# Substitutions in a nanobody against an Mth938-like protein

The target is an Mth938-like domain-containing protein, and the sequence shown may be just one domain of it. Its site brings together the N-terminal strand, neighboring strands and loops, and a helix near the C-terminus.

Target sequence: MVVDGRRYTSDLIIRPDGVLDGWWRKEGHRLHLEDLDKALEAEPEVLVVGTGYAGLMKVPKDVREALSARGIEVVVESTRKAWRTYNRLVEEGRRVVAAFHLTC

Starting nanobody: QVQLQESGGGLVQAGGSLRLSCAASGNTYNLYRMGWYRQAPGKERELVASIIINGGTNYADSVKGRFTISRDNAKNTVYLQMNSLKPEDTAVYYCAAGGLRITDYPSYSEEYYKYWGQGTQVTVSS

Modelled complex:
Amino acid sequence: MVVDGRRYTSDLIIRPDGVLDGWWRKEGHRLHLEDLDKALEAEPEVLVVGTGYAGLMKVPKDVREALSARGIEVVVESTRKAWRTYNRLVEEGRRVVAAFHLTC
Amino acid sequence: QVQLQESGGGLVQAGGSLRLSCAASGNTYNLYRMGWYRQAPGKERELVASIIINGGTNYADSVKGRFTISRDNAKNTVYLQMNSLKPEDTAVYYCAAGGLRITDYPSYSEEYYKYWGQGTQVTVSS
């Protein structure tokens, strides 16, 4: 994945002010709400979650509900689709943060 | 959408100075990169200088040491201080801005700049 001309191969968070590479998560194929602390610091209107290029990361219902309760629109897609969704939302002027699992 | 408004262009003698300003308005949440391009008659538009939100800058070789880009993130405004101006600097100067963009290939083009100003004329007389 290339962000602003730089290649990234590890899980990452993309915020309006830059990229946080080396995004560490508690479990490899399951997203936890505490994994999102750095994403939520940016106060997104929309959080785009990429579940891996094969789409294998689970985003549990309780995590999605907790984000929705905070007023955050959540988009959950395979990373293959999610990066295009991220680009579109940025071009539309939304306050968007991405959290991407970059492998399987 | 984002609107960009340039100001500060005009006519100046060679060796003189000008300061350009560009104010962004609208949905300014995603202005990671801002910059200045210029286009002289009969030439392709070229990068002059760019700056990212954390202050990192890039300059065309032709302006290094003479031009300085800066930004005020609180005002969503970018500036270009142009010193030691030459007749060759005569052009329309365009403000440009854009957010972080993802590709599956390296990108080296203007495609990072989604928003463009109308341009301001800079004329340097000999």

Nothing here is measured experimentally: structures and outcomes alike are computational predictions. Numbering is sequential along each chain and follows no antibody scheme.

At the start, the binder's CDR3 runs beside target V2 to G5 and reaches the helix bearing W83 and Y86. CDR1 meets target D4, D17 and the region around G93, while CDR2 touches D17. Each mutant is compared with the parent sequence, the best design so far, which changes only when a mutant is favored.

## G to V at position 99, L to Y at 100, R to A at 101, Y to R at 105

This mutant is strongly disfavored by the calculation and cannot be placed reliably. In the parent sequence, binder L100 rests against target V3, D4, I14 and G18, and binder R101 forms a salt bridge with target E91. Alanine cannot keep that bridge, but any of the substitutions could contribute.

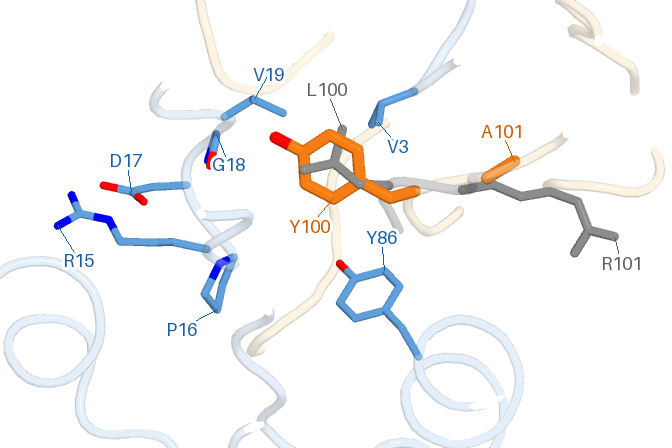
L to Y at position 100 and R to A at 101 near target V3 and Y86, with old side chains gray, new ones orange and target residues blue. Only one of the repeated predictions is pictured each time, with dashes for its possible hydrogen bonds; a bond that most other predictions lack is treated as absent in the text.

## Y to R at position 32

The calculation disfavors arginine here. The binder's tyrosine lies against target D4 and D17, whereas arginine makes a salt bridge with D4 and leaves D17. Although CDR1 gains contacts elsewhere, the charge pair may not repay the lost ring packing.

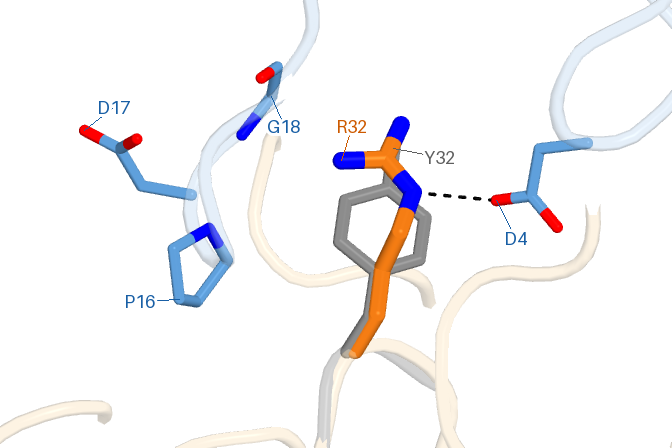
Y to R at position 32, beside target D4 and D17.

## N to Q at position 30

Glutamine is favored by the calculation and enters the parent sequence. Asparagine touches target V90 and hydrogen-bonds to the R94 backbone; the longer amide instead meets target G93. Binder Y29 gains contact with target P16 and a hydrogen bond to the G93 backbone, while binder N27 and D104 lose contacts. The benefit may come from CDR1 settling differently.

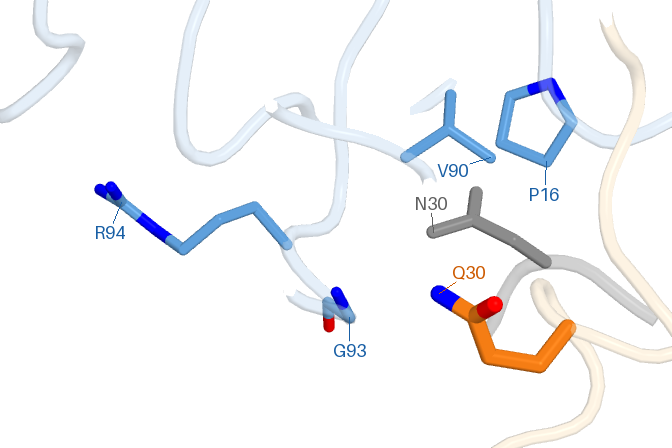
N to Q at position 30, with target V90, G93 and R94.

## Y to S at position 29, Y to F at 32, N to D at 54, I to F at 102

The combination is heavily disfavored, and no dependable binding mode emerges. Binder I102 normally occupies a hydrophobic pocket formed by target M1, I14, W83, Y86 and F100. Phenylalanine may fit poorly there, but serine also removes the binder ring lying against target P16 and R95, so the cause is unresolved.

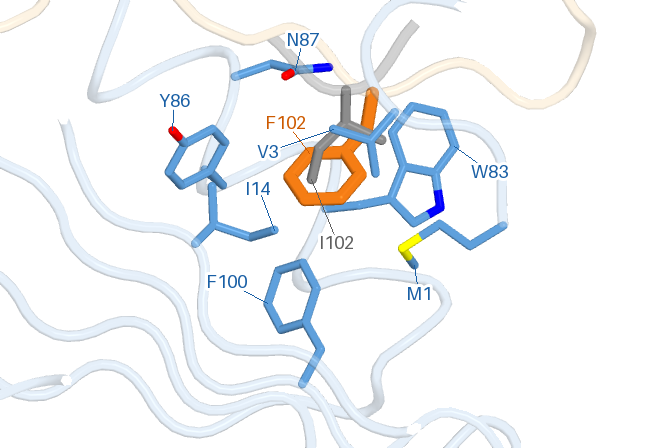
I to F at position 102, among target I14, W83 and Y86.

## T to I at position 103

This substitution is neither favored nor disfavored, so threonine stays. Its backbone hydrogen-bonds to the backbones of target V2 and G5, and isoleucine keeps the V2 pairing. An interaction made through the main chain plausibly tolerates another beta-branched side chain.

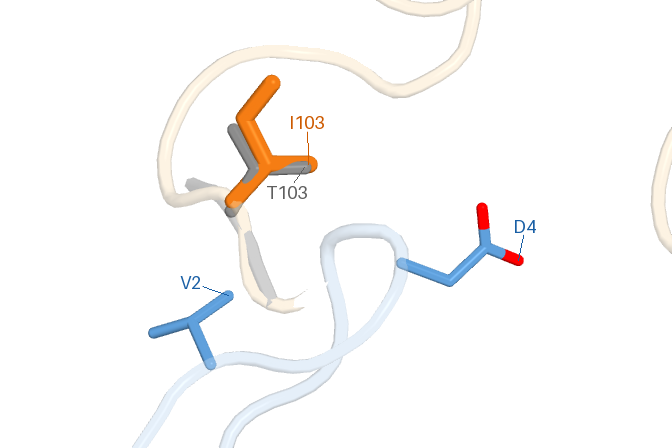
T to I at position 103, alongside target V2 and D4.

## Y to F at position 29, L to Q at 100, I to L at 102, T to I at 103

The calculation strongly disfavors this mutant. The binder shifts: its I103 takes the pocket formerly held by I102, its L102 lies against target N87 and V90, and its Q100 moves to target P16, V90 and V96. Binder R33 loses its salt bridge with target D4. Filling the pocket is apparently insufficient when the loop slips out of register.

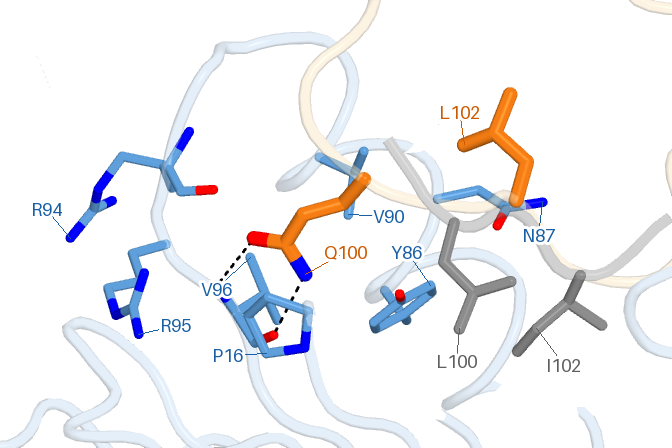
L to Q at position 100 and I to L at 102, near target N87, V90 and V96.

## N to Q at position 27, Y to H at 29, R to L at 101, T to I at 103

Together these are favored, and all carry forward. Binder L101 trades arginine's salt bridge with target E91 for packing against N87 and V90, keeping its backbone bond to target D4. Binder H29 retains only the contact with target R95, binder Q27 grazes target E92 and G93, and binder I103 preserves the backbone pairing. Leucine against a valine is chemically sensible, but no mutant isolates its contribution.

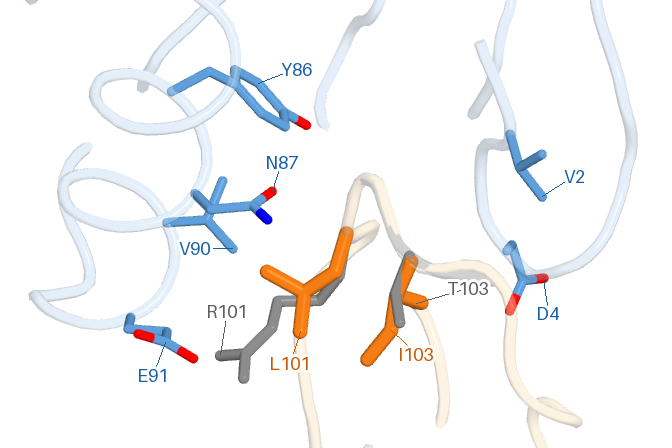
R to L at position 101 and T to I at 103, with target V2, N87 and V90.

## G to D at position 99, L to M at 100, I to Y at 103, K to L at 114

This set is sharply disfavored, leaving the binder's placement uncertain. Aspartate adds charge where binder G99 skims the nonpolar target V90, and methionine reshapes the side chain facing target V3 and I14. Neither effect can be separated from the other substitutions.

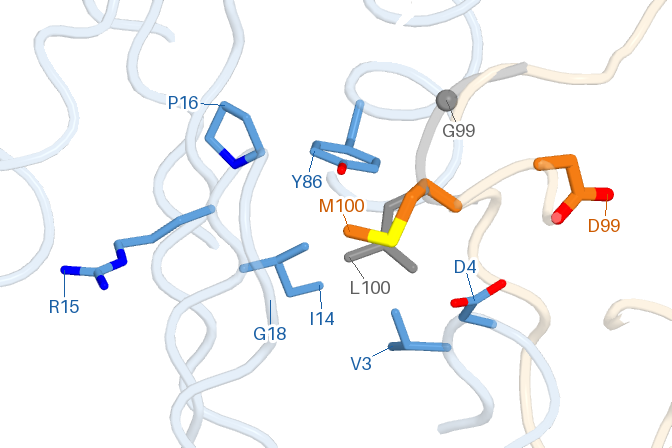
L to M at position 100 and G to D at 99, near target V3 and I14.

## I to T at position 102

Threonine alone is strongly disfavored by the calculation, and no reliable complex results. It keeps isoleucine's branching but is smaller and brings a hydroxyl to the position facing target I14, W83 and F100. That pocket probably needs a closely fitting nonpolar group.

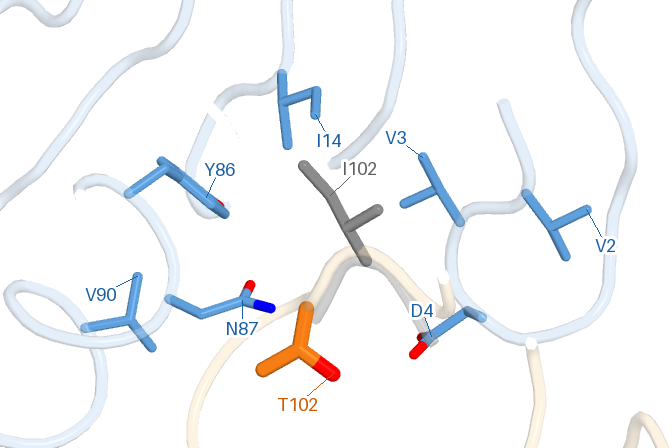
I to T at position 102, with target I14, Y86 and N87.

## Q to N at position 27

The calculation favors this return to asparagine, which joins the parent sequence. Glutamine only brushes target E92 and G93, whereas asparagine hydrogen-bonds to the G93 backbone. The shorter side chain seems to position its amide better.

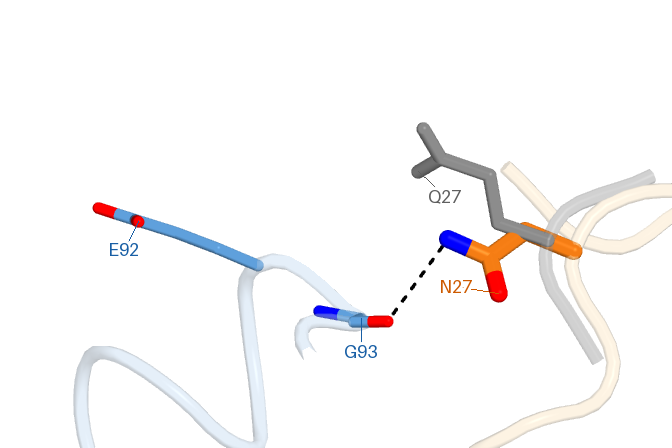
Q to N at position 27, beside target E92 and G93.

## Y to I at position 32, L to F at 100, I to V at 103, Y to Q at 115

This mutant is greatly disfavored and has no trustworthy pose. It removes the binder ring touching target D17 and enlarges the side chain facing target V3 and I14. Lost packing and crowding are both plausible causes.

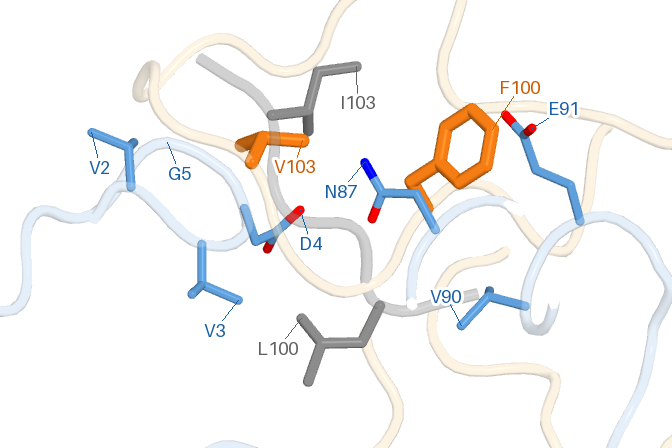
L to F at position 100 and I to V at 103, laid onto the parent sequence's pose near target V2, D4 and V90.

## Y to F at position 32, I to R at 53, L to V at 100, D to S at 104

The calculation heavily disfavors these substitutions and finds no convincing placement. Binder Y32 and I53 ordinarily touch target D17, and binder D104 touches target V2. Arginine might complement D17, while valine may fall short of leucine's contacts, but their separate effects are unknown.

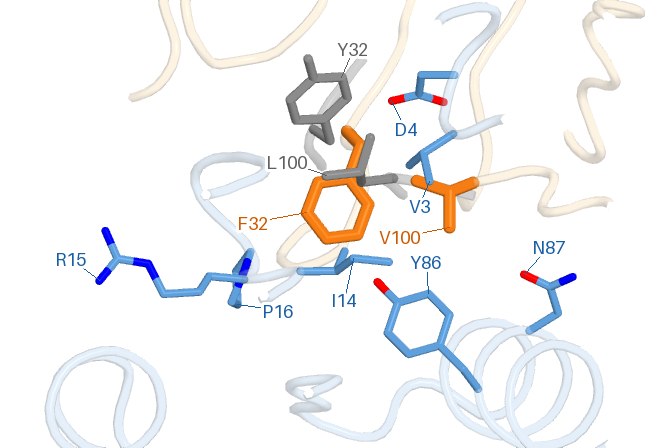
L to V at position 100 and Y to F at 32, with target V3, D4 and I14.

## I to F at position 53, G to S at 99, D to Y at 104, Y to E at 112

Strongly disfavored by the calculation, this mutant lacks a well-defined complex. Binder Y112 normally leans on target D4, so glutamate could bring like charges together. Added bulk near target D17 and V2 might also matter.

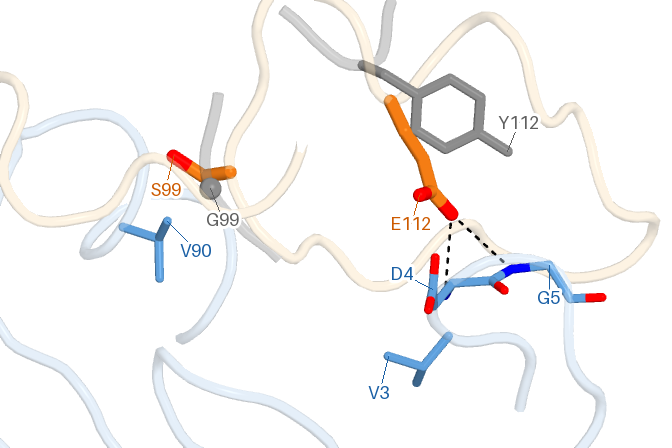
Y to E at position 112 and G to S at 99, near target D4 and V90.

## L to Y at position 100

On its own, tyrosine is strongly disfavored, with no reliable placement. The binder's leucine nestles among target V3, D4, I14 and G18, its backbone hydrogen-bonded to target Y86. A large, rigid ring probably cannot reproduce that fit.

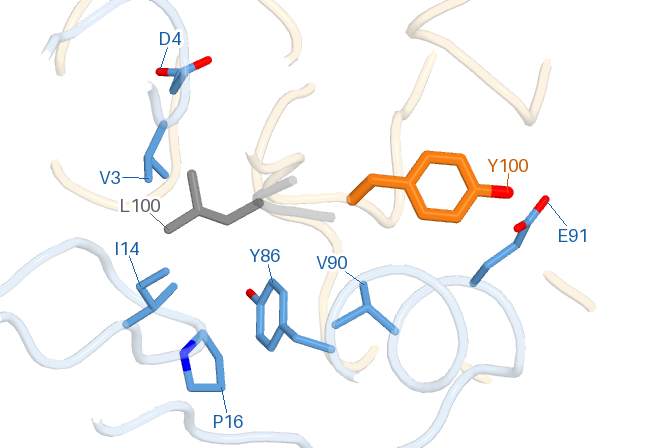
L to Y at position 100, with target V3, I14 and Y86.

## L to G at position 100

Glycine is also disfavored by a wide margin. It gives up leucine's contacts and merely skims target V90. As the pose shifts, binder L101 moves against target V3 and G18, and binder Q30 loses its packing. Together with the tyrosine result, this suggests that the site selects for leucine's size and shape.

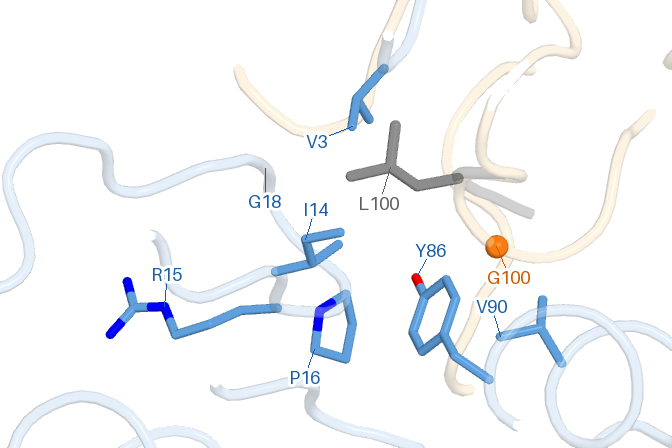
L to G at position 100, near target V3, G18 and V90.

## H to Y at position 29, Q to N at 30, L to Q at 100, S to Y at 107

The calculation sharply disfavors this combination. Binder Y29 and N30 still reach target R95 and V90, respectively, and binder position 107 makes no lasting contact. Binder Q100 gains a hydrogen bond to the target R15 backbone but loses target D4 and I14. Burying a polar amide may be costly, though that substitution is not isolated.

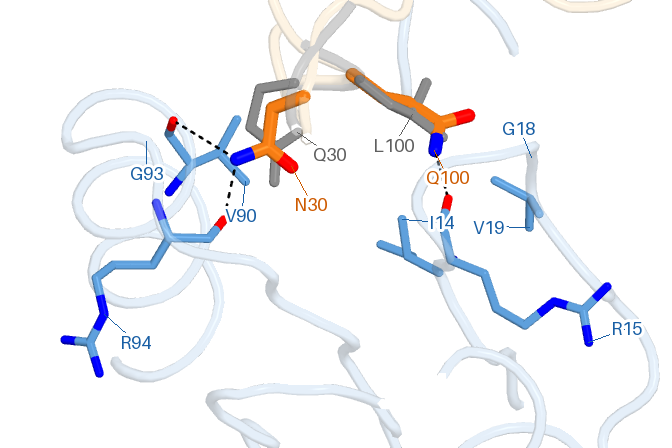
L to Q at position 100 and Q to N at 30, with target R15, V90 and R94.

## Y to L at position 32, G to S at 99, I to F at 102, Y to F at 112

These substitutions are strongly disfavored, and the binding geometry is uncertain. Phenylalanine may crowd the pocket that holds binder I102, but the side chains facing target D17, V90 and D4 change too.

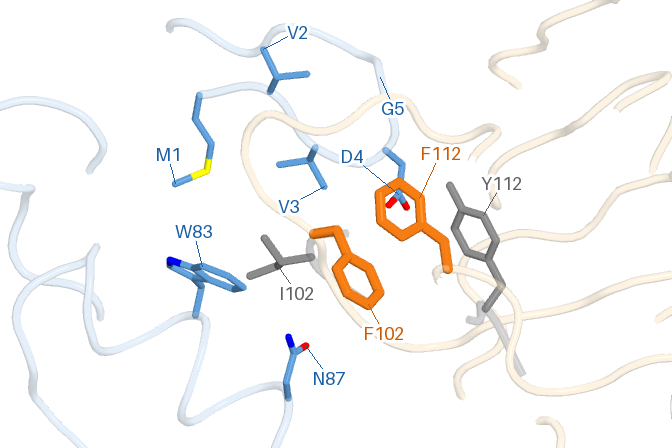
I to F at position 102 and Y to F at 112, near target M1, D4 and W83.

## Y to N at position 112

Asparagine is heavily disfavored by the calculation. Tyrosine's contact with target D4 disappears, as do the hydrogen bonds from binder I103 to target G5 and from binder N27 to target G93. The ring may therefore brace the wider interface.

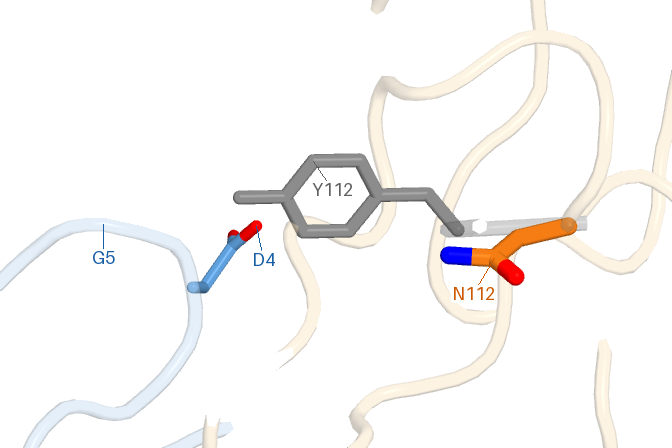
Y to N at position 112, beside target D4 and G5.

## R to K at position 33, L to F at 100, I to R at 102, Y to D at 112

This mutant is greatly disfavored and adopts a different pose. Binder K33 keeps the salt bridge with target D4, but binder R102 leaves the hydrophobic pocket to pair with target E91. Binder F100 moves to target V90 and E91, and binder D112 makes no stable contact. The cost of burying a charge may contribute to the rearrangement.

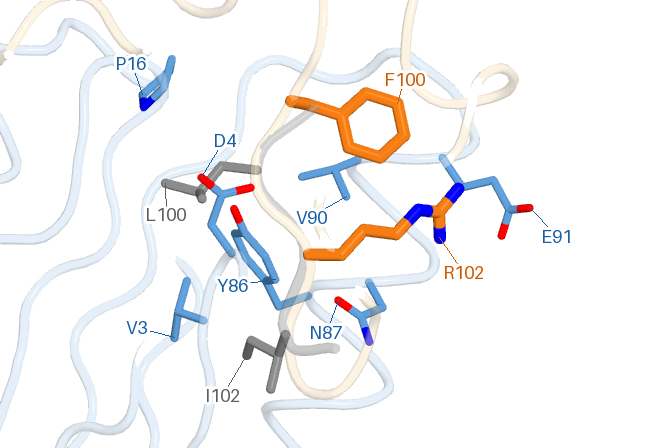
I to R at position 102 and L to F at 100, with target D4, V90 and E91.

## The resulting design

Best sequence overall: QVQLQESGGGLVQAGGSLRLSCAASGNTHQLYRMGWYRQAPGKERELVASIIINGGTNYADSVKGRFTISRDNAKNTVYLQMNSLKPEDTAVYYCAAGGLLIIDYPSYSEEYYKYWGQGTQVTVSS

The calculation strongly favors this design over the start and models its interface with confidence. It carries Y to H at position 29, N to Q at 30, R to L at 101 and T to I at 103.

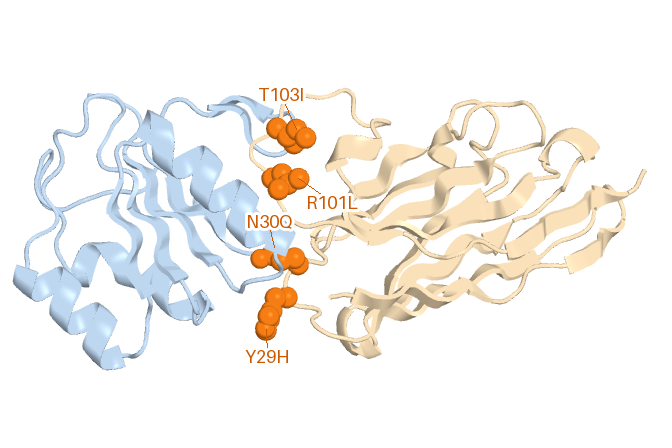
The whole final complex, with the target pale blue, the binder pale orange and side chains that differ from the start as orange spheres.

## What this target wants from a binder

The predictions favor a CDR3 anchored by closely fitting aliphatic side chains: binder L100 against target V3 and I14, and binder I102 in the pocket lined by target W83, Y86 and F100. Binder positions 101 and 103 pair with the target's backbone. Leucine at 101 belongs to a favored combination, and either threonine or isoleucine serves at 103.

Around this core, the predictions favor binder tyrosines at 32 and 112, facing target D17 and D4, and the best design retains the salt bridge from binder R33 to D4. Near target G93, amide length matters, with asparagine preferred at binder position 27 and glutamine at 30.

The clearest binder substitutions to avoid, each disfavored alone, are glycine or tyrosine at 100, threonine at 102, asparagine at 112 and arginine at 32. Other replacements at these positions appear only in disfavored combinations, so the predicted case against them is less direct.